Interviewer: The target is serine O-acetyltransferase from Prevotellaceae: MDKKSMCFNWLRLKSKHSRIYRKFFALYSMILGCDIKYYTQIGDNFEIFHGARGTVINPNTIIGNNVSVRQNTTIGAKGFHDSKKCPCIEDNVTIGPNVCIIGDITIGHDSIIGAGAVVVKDVPACSVVAGNPAKVIKMLNPETWGGKISIKAFSRFAA

The starting nanobody, numbered sequentially along its chain, is: QLQLVESGGGLVQAGGSLRLSCTASGSTQVMGWFRQGPGKEREFVAYILVEDGSTYYADSVKGRFTISRDNAKNTLYLQMNSLKSEDTAVYYCAAVAILPKRSIYVWGKGTRVTVSS

A model of the two together, with the target as the first chain:
Amino acid sequence: MDKKSMCFNWLRLKSKHSRIYRKFFALYSMILGCDIKYYTQIGDNFEIFHGARGTVINPNTIIGNNVSVRQNTTIGAKGFHDSKKCPCIEDNVTIGPNVCIIGDITIGHDSIIGAGAVVVKDVPACSVVAGNPAKVIKMLNPETWGGKISIKAFSRFAA
Amino acid sequence: QLQLVESGGGLVQAGGSLRLSCTASGSTQVMGWFRQGPGKEREFVAYILVEDGSTYYADSVKGRFTISRDNAKNTLYLQMNSLKSEDTAVYYCAAVAILPKRSIYVWGKGTRVTVSS
């Protein structure tokens, strides 16, 4: 993890419990040129390549662990009426530059969002999406898809 | 709850053909077939992208197996031709579903295919 991401994450976590660190976080975010709030729900090991310059994330977005984002990316609600209907981004998602992820949608774990993609529909886990509007262009590691997913995963969701 | 029900397994002679079916109880974006042979790990067979019908196959079944889907019946098929003894396995239908806040993998209970020499 690069030093910009480590500093960003450290200040964000400190800001949850300290008003002085919120000022430091705001200043650091301004220097980076990103719009990501300290109180946005973001998991561990979040990476902001190129300081996430020009990246805007609506604070109602939910982001899992080990997610990375690059520059000039917008993640937010569709329209101005319901800012609470924001994306949910699962663990280990890689988000390219110049991406738009918009609406009440889920980005499945271990997926790659290709540069310049406009994502307005759910993305299945372990997939690569690209284009405008974005479409699944392939599944990652199809040979291990079933081998990495134990039969116990069904018991978690079996009715 | 998304549920997958396989059918169509059975005993078949080498060189023969068999068609597996899998009916899904709900919507999904990706469906596929996996198999587990005696004493082996579960392995990928094929998958289909529901949106545009694009298909992908494991090297071991290319040219012999065809995956397809009937969108109206929400049913996935696997046409298995030129069957070999190596194809003997329990075949599982699988799908990726999106629930609020998480992706899940859904598996059927499997259907047994036995290829006799």

None of these binders has been made or tested, so all structures and binding effects are predictions.

What does the first trial, Lys101Arg in the binder's CDR3 loop, do?

Designer: It is predicted to strengthen binding, and is kept. Lysine rests against target Cys88. Arginine retains that contact, reaches target Ile62, and hydrogen-bonds through its backbone to target Thr106. Its broader tip may help settle the loop.

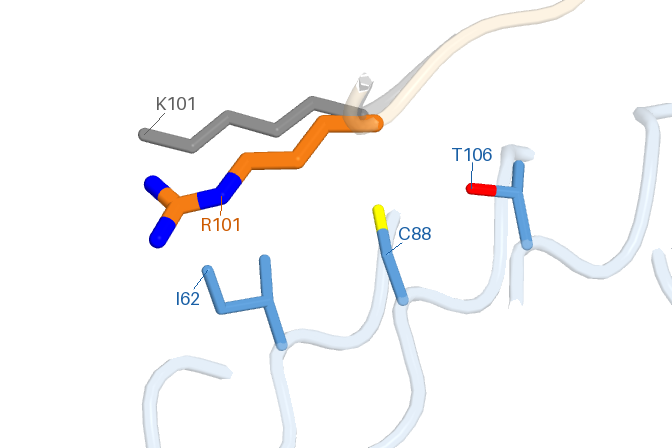
Lys101Arg, with the old side chain gray, the new one orange, and target Ile62, Cys88 and Thr106 blue. Only one of the repeated predictions is pictured each time, with dashes for its possible hydrogen bonds; the discussion ignores those that don't recur across predictions.

Interviewer: What about Tyr47Phe, at the edge of CDR2?

Designer: Predicted binding is greatly reduced, so tyrosine stays. It hydrogen-bonds to the backbone of target Met139 and lies against Met139, Pro142 and Trp145. Phenylalanine lacks only the hydroxyl, yet gives no reliable binding arrangement, which suggests that the bond matters.

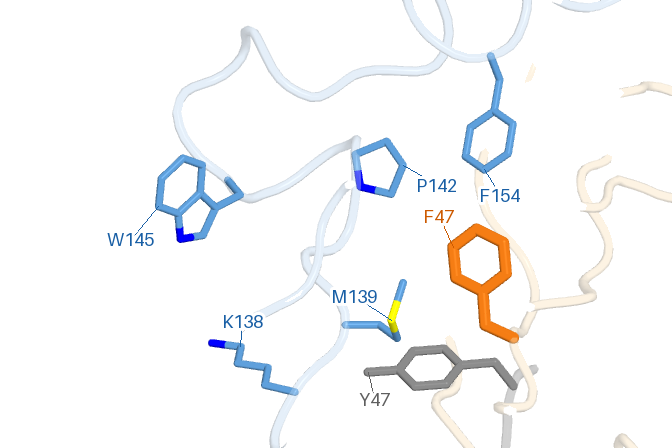
Tyr47Phe beside target Met139, Pro142 and Trp145.

Interviewer: And Ile98Val, in CDR3?

Designer: The modelled interface improves, and valine is carried forward. Both side chains touch target Thr106 and Asp122, but valine also meets Pro124. Being one carbon smaller may let it sit closer.

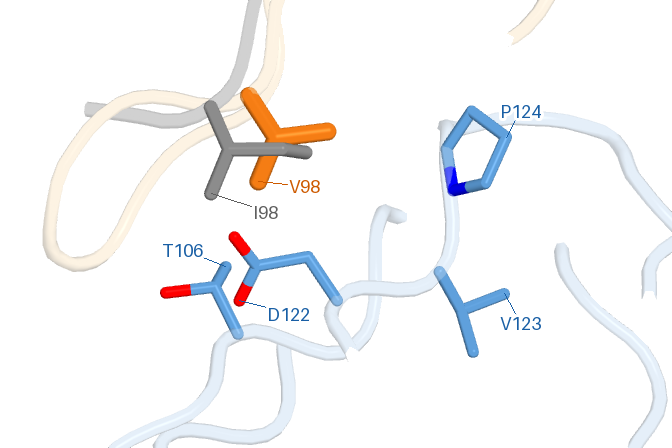
Ile98Val with target Thr106, Asp122 and Pro124.

Interviewer: How does Val30Phe, in CDR1, fare?

Designer: It is predicted to be very harmful, and is dropped. Valine nestles against target Met139 and Trp145, whereas the variant cannot be placed with confidence. The ring is probably too bulky for that space.

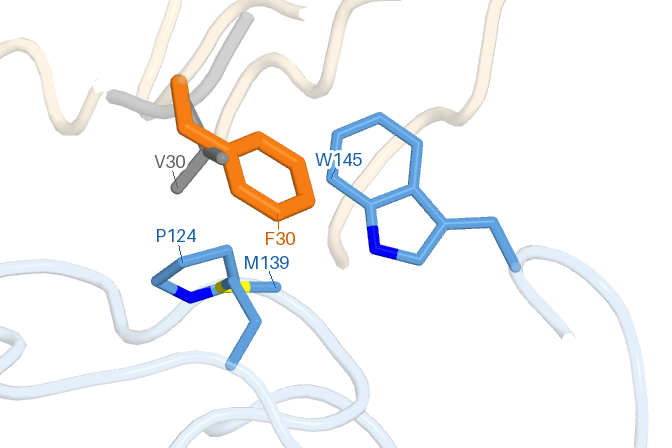
Val30Phe laid onto the earlier design's pose, with target Pro124, Met139 and Trp145.

Interviewer: Back at binder position 98, what does Val98Tyr do?

Designer: The predicted effect is strongly negative, so valine remains. Its contacts with target Thr106, Asp122 and Pro124 give way to an uncertain complex. With valine ahead of isoleucine and tyrosine far behind, this spot seems to prefer something compact.

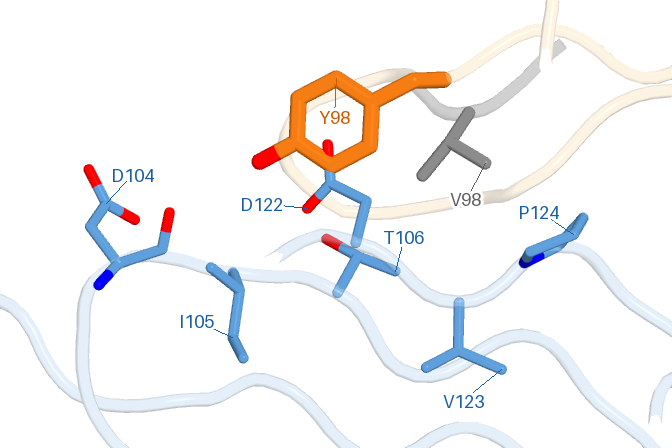
Val98Tyr overlaid on the earlier design's pose, near target Thr106, Asp122 and Pro124.

Interviewer: Further along CDR3, what about Tyr105Leu?

Designer: The modelled interface deteriorates sharply, and the swap is discarded. Tyrosine lies across target His109, Trp145 and Gly146. Leucine has neither ring nor hydroxyl, but without a dependable model of the complex, it is unclear which loss matters.

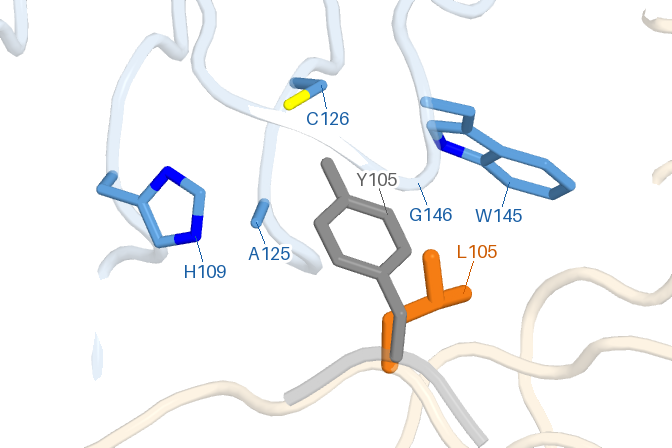
Tyr105Leu beside target His109, Trp145 and Gly146.

Interviewer: The next trial combines Tyr47His, Ser103Gly and Tyr105Val. What happens?

Designer: Together they are predicted to weaken binding greatly, and none is kept. Binder Ser103 hydrogen-bonds to target Glu90 through both backbone and side chain, and touches Ala125. Glycine removes that side chain while both tyrosines are also replaced. No trustworthy arrangement emerges, and the blame cannot be assigned to one swap.

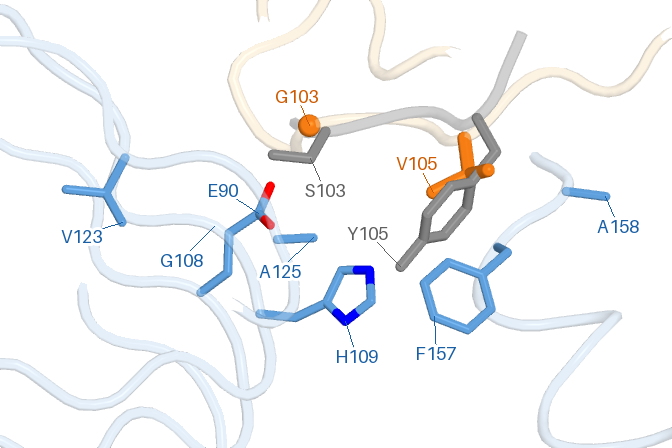
Tyr105Val and Ser103Gly with target Glu90, His109 and Ala125.

Interviewer: What about Tyr47Trp alone?

Designer: Predicted binding is much reduced, so tyrosine stays. The binder's placement becomes uncertain. Tryptophan is aromatic and can donate a hydrogen bond, but its larger shape probably cannot reproduce tyrosine's link to the backbone of target Met139.

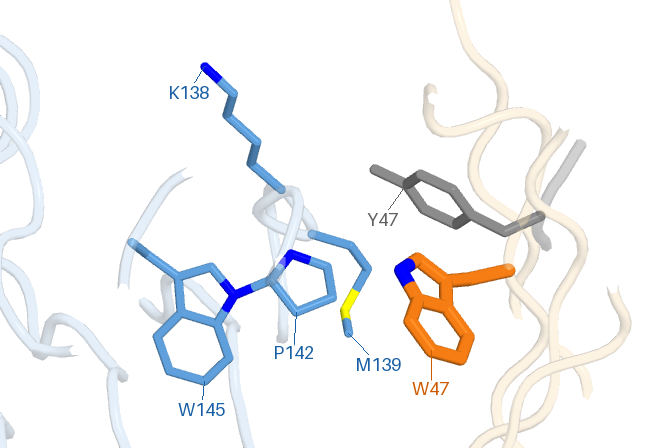
Tyr47Trp near target Met139, Pro142 and Trp145.

Interviewer: And Tyr105Phe?

Designer: This swap is predicted to be very harmful, and is set aside. It preserves the ring that meets target His109, Trp145 and Gly146, yet yields no convincing complex. Taken with leucine, that suggests a purely hydrophobic side chain suits this position poorly.

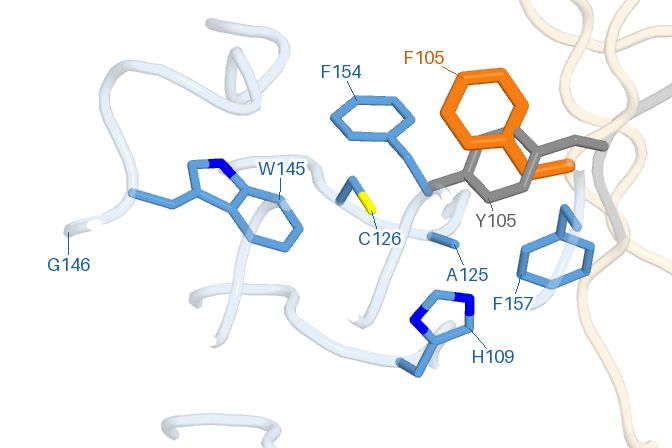
Tyr105Phe with target His109, Ala125, Trp145 and Gly146.

Interviewer: In CDR1, how does Gln29Leu do?

Designer: It is predicted to be helpful, and joins the best design so far. Glutamine hydrogen-bonds to the backbone of target Asp122 and touches Pro124. Leucine gives up the bond and leans on both residues, so hydrophobic contact may be worth more here. Elsewhere, binder Leu49, Val98 and Ser103 lose touch with target Ile137, Pro124 and Ala125, respectively.

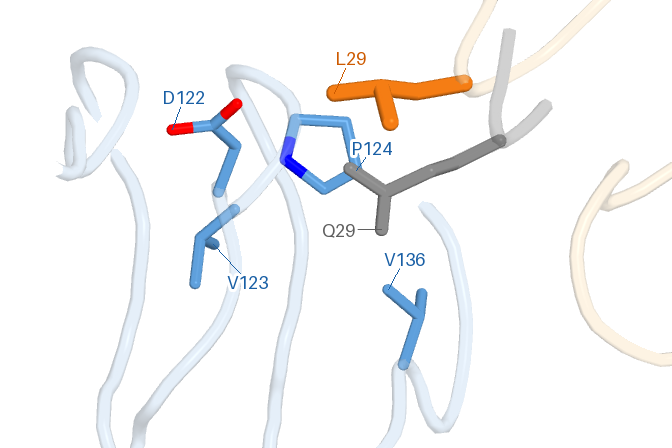
Gln29Leu beside target Asp122 and Pro124.

Interviewer: What does Val96Asn, early in CDR3, do?

Designer: Predicted binding is improved, and asparagine is retained. Like valine, it sits against target Pro124 and Trp145, but it adds a hydrogen bond to the backbone of target Ala125. The small amide seems to find a polar partner without sacrificing fit.

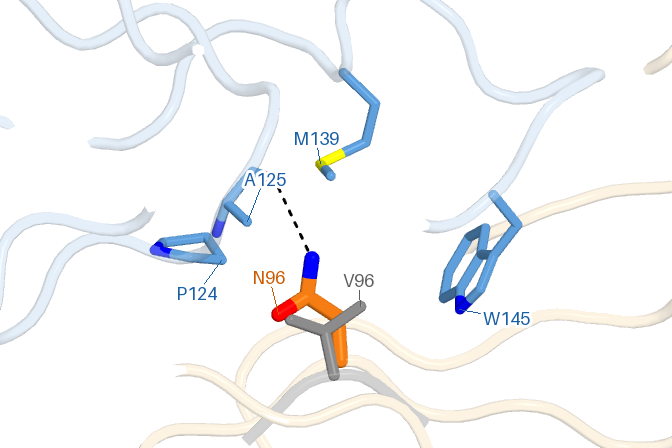
Val96Asn with target Pro124, Ala125 and Trp145.

Interviewer: And Tyr105Arg?

Designer: Predicted binding is essentially unchanged, so the best design so far keeps tyrosine. At this stage, tyrosine hydrogen-bonds to target His109 and contacts His109, Ala125, Trp145 and Gly146. Arginine keeps the last two contacts and bonds instead to the backbones of target Thr144 and Trp145, apparently an even trade.

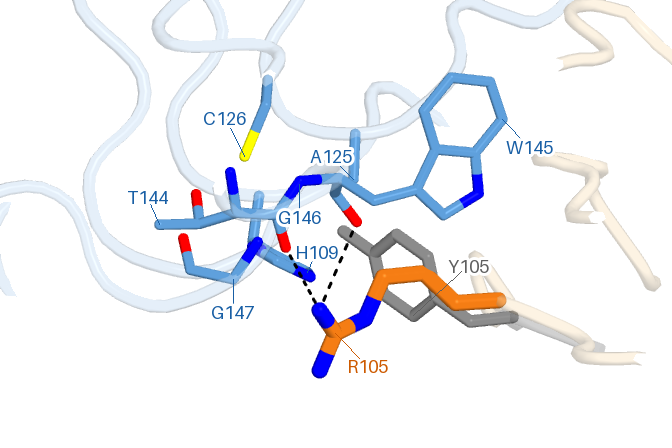
Tyr105Arg near target His109, Thr144, Trp145 and Gly146.

Interviewer: How about a trial with Leu29Met, Ala97Gly and Tyr105Ser together?

Designer: The predicted effect is positive, and all three are carried forward. Methionine covers target Asp122 and Pro124, as leucine does. Glycine just grazes Pro124, where alanine has no lasting target contact, and serine gives up tyrosine's contacts without forming stable replacements. Binder Leu49 regains target Ile137, while binder Val30 and Arg101 lose target Pro124 and Ile62, respectively. These contacts do not explain the gain, and no single swap can take the credit.

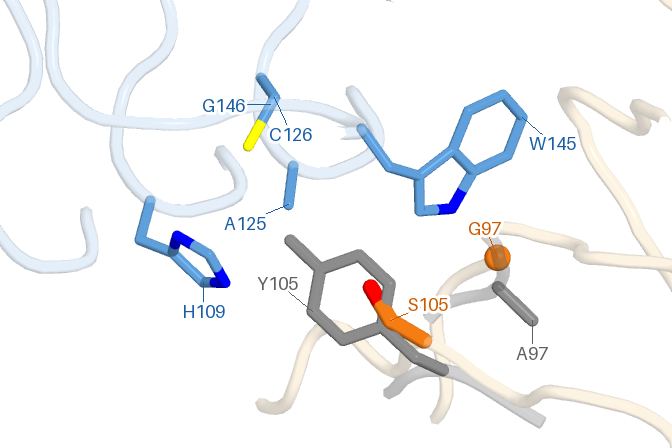
Tyr105Ser and Ala97Gly with target His109, Ala125 and Trp145.

Interviewer: What happens with Val30Asp?

Designer: It is predicted to weaken binding severely, and is rejected. Valine's fit against target Met139 and Trp145 gives way to an unreliable model. Burying a charge beside those hydrophobic residues is probably costly, so this position appears sensitive to charge as well as bulk.

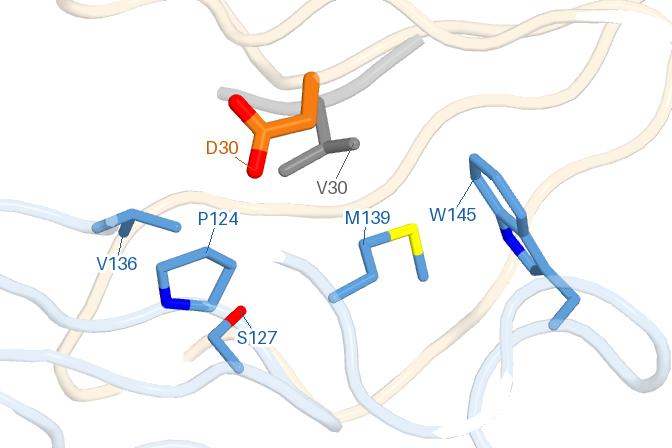
Val30Asp laid onto the earlier design's pose, with target Pro124, Met139 and Trp145.

Interviewer: And Tyr47Leu?

Designer: The modelled interface deteriorates markedly, so tyrosine is retained. Leucine touches only target Pro142, losing Met139, Trp145 and the backbone hydrogen bond. Binder Val30 picks up target Pro124, but binder Leu49 loses target Ile137. Alongside the other swaps here, this suggests that ring and hydroxyl work together.

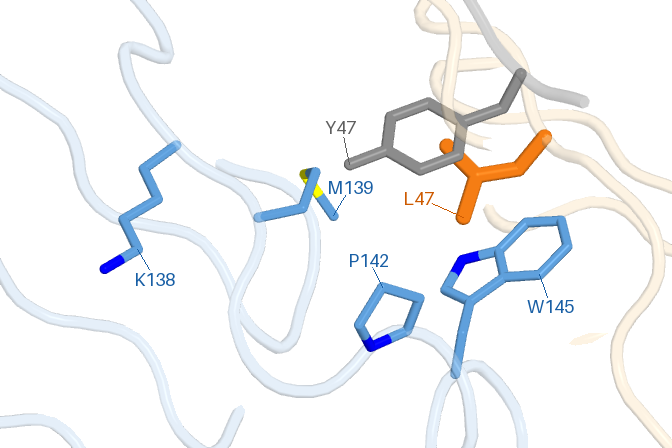
Tyr47Leu beside target Met139, Pro142 and Trp145.

Interviewer: Which design comes out best overall?

Designer: The one carrying Gln29Met, Val96Asn, Ala97Gly, Ile98Val, Lys101Arg and Tyr105Ser. Its predicted binding is greatly improved over the start, and its interface is modelled with confidence.

Its sequence is: QLQLVESGGGLVQAGGSLRLSCTASGSTMVMGWFRQGPGKEREFVAYILVEDGSTYYADSVKGRFTISRDNAKNTLYLQMNSLKSEDTAVYYCAANGVLPRRSISVWGKGTRVTVSS

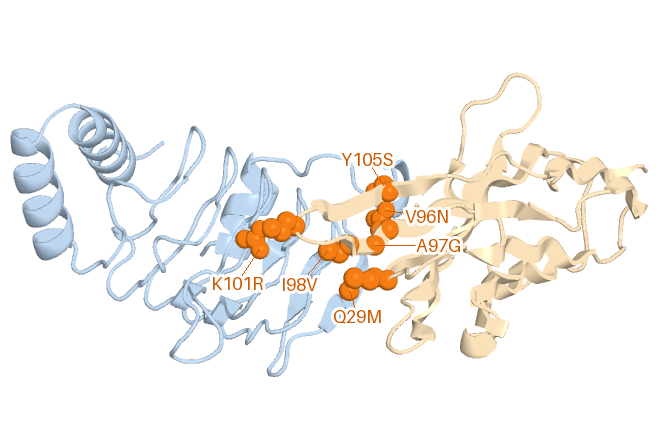
The final complex, with the target pale blue, the binder pale orange, and side chains that differ from the start as orange spheres.

Interviewer: What does this target want from a binder?

Designer: The predictions favor a largely hydrophobic cradle for target Met139, Pro142 and Trp145, built from binder Val30, Phe34, Phe44, Tyr47, Ala94 and Trp107. Within it, they favor tyrosine at 47 and a small nonpolar side chain at 30. Nearby, they prefer leucine or methionine at binder position 29, compact valine at 98, and asparagine at 96, which in the final model hydrogen-bonds to target Trp145 and the Ala125 backbone.

Polar contacts complete the modelled interface. Arginine is favored at binder position 101, where it ends up forming a salt bridge with target Asp104 and hydrogen bonds with Cys86 and Thr106. Binder Glu51 and Asp52 pair with target Lys121 and Lys135, while binder Tyr56 and Ser103 bond to the target's Ile137 backbone and Glu90, though no trial isolates those four.

The predictions argue against replacing binder Tyr47, adding bulk at 30 or 98, or placing a negative charge at 30. At 105, leucine and phenylalanine are disfavored, whereas tyrosine, arginine and serine are accommodated. That points to a side chain with a polar group, although arginine and serine appear only in designs carrying further swaps.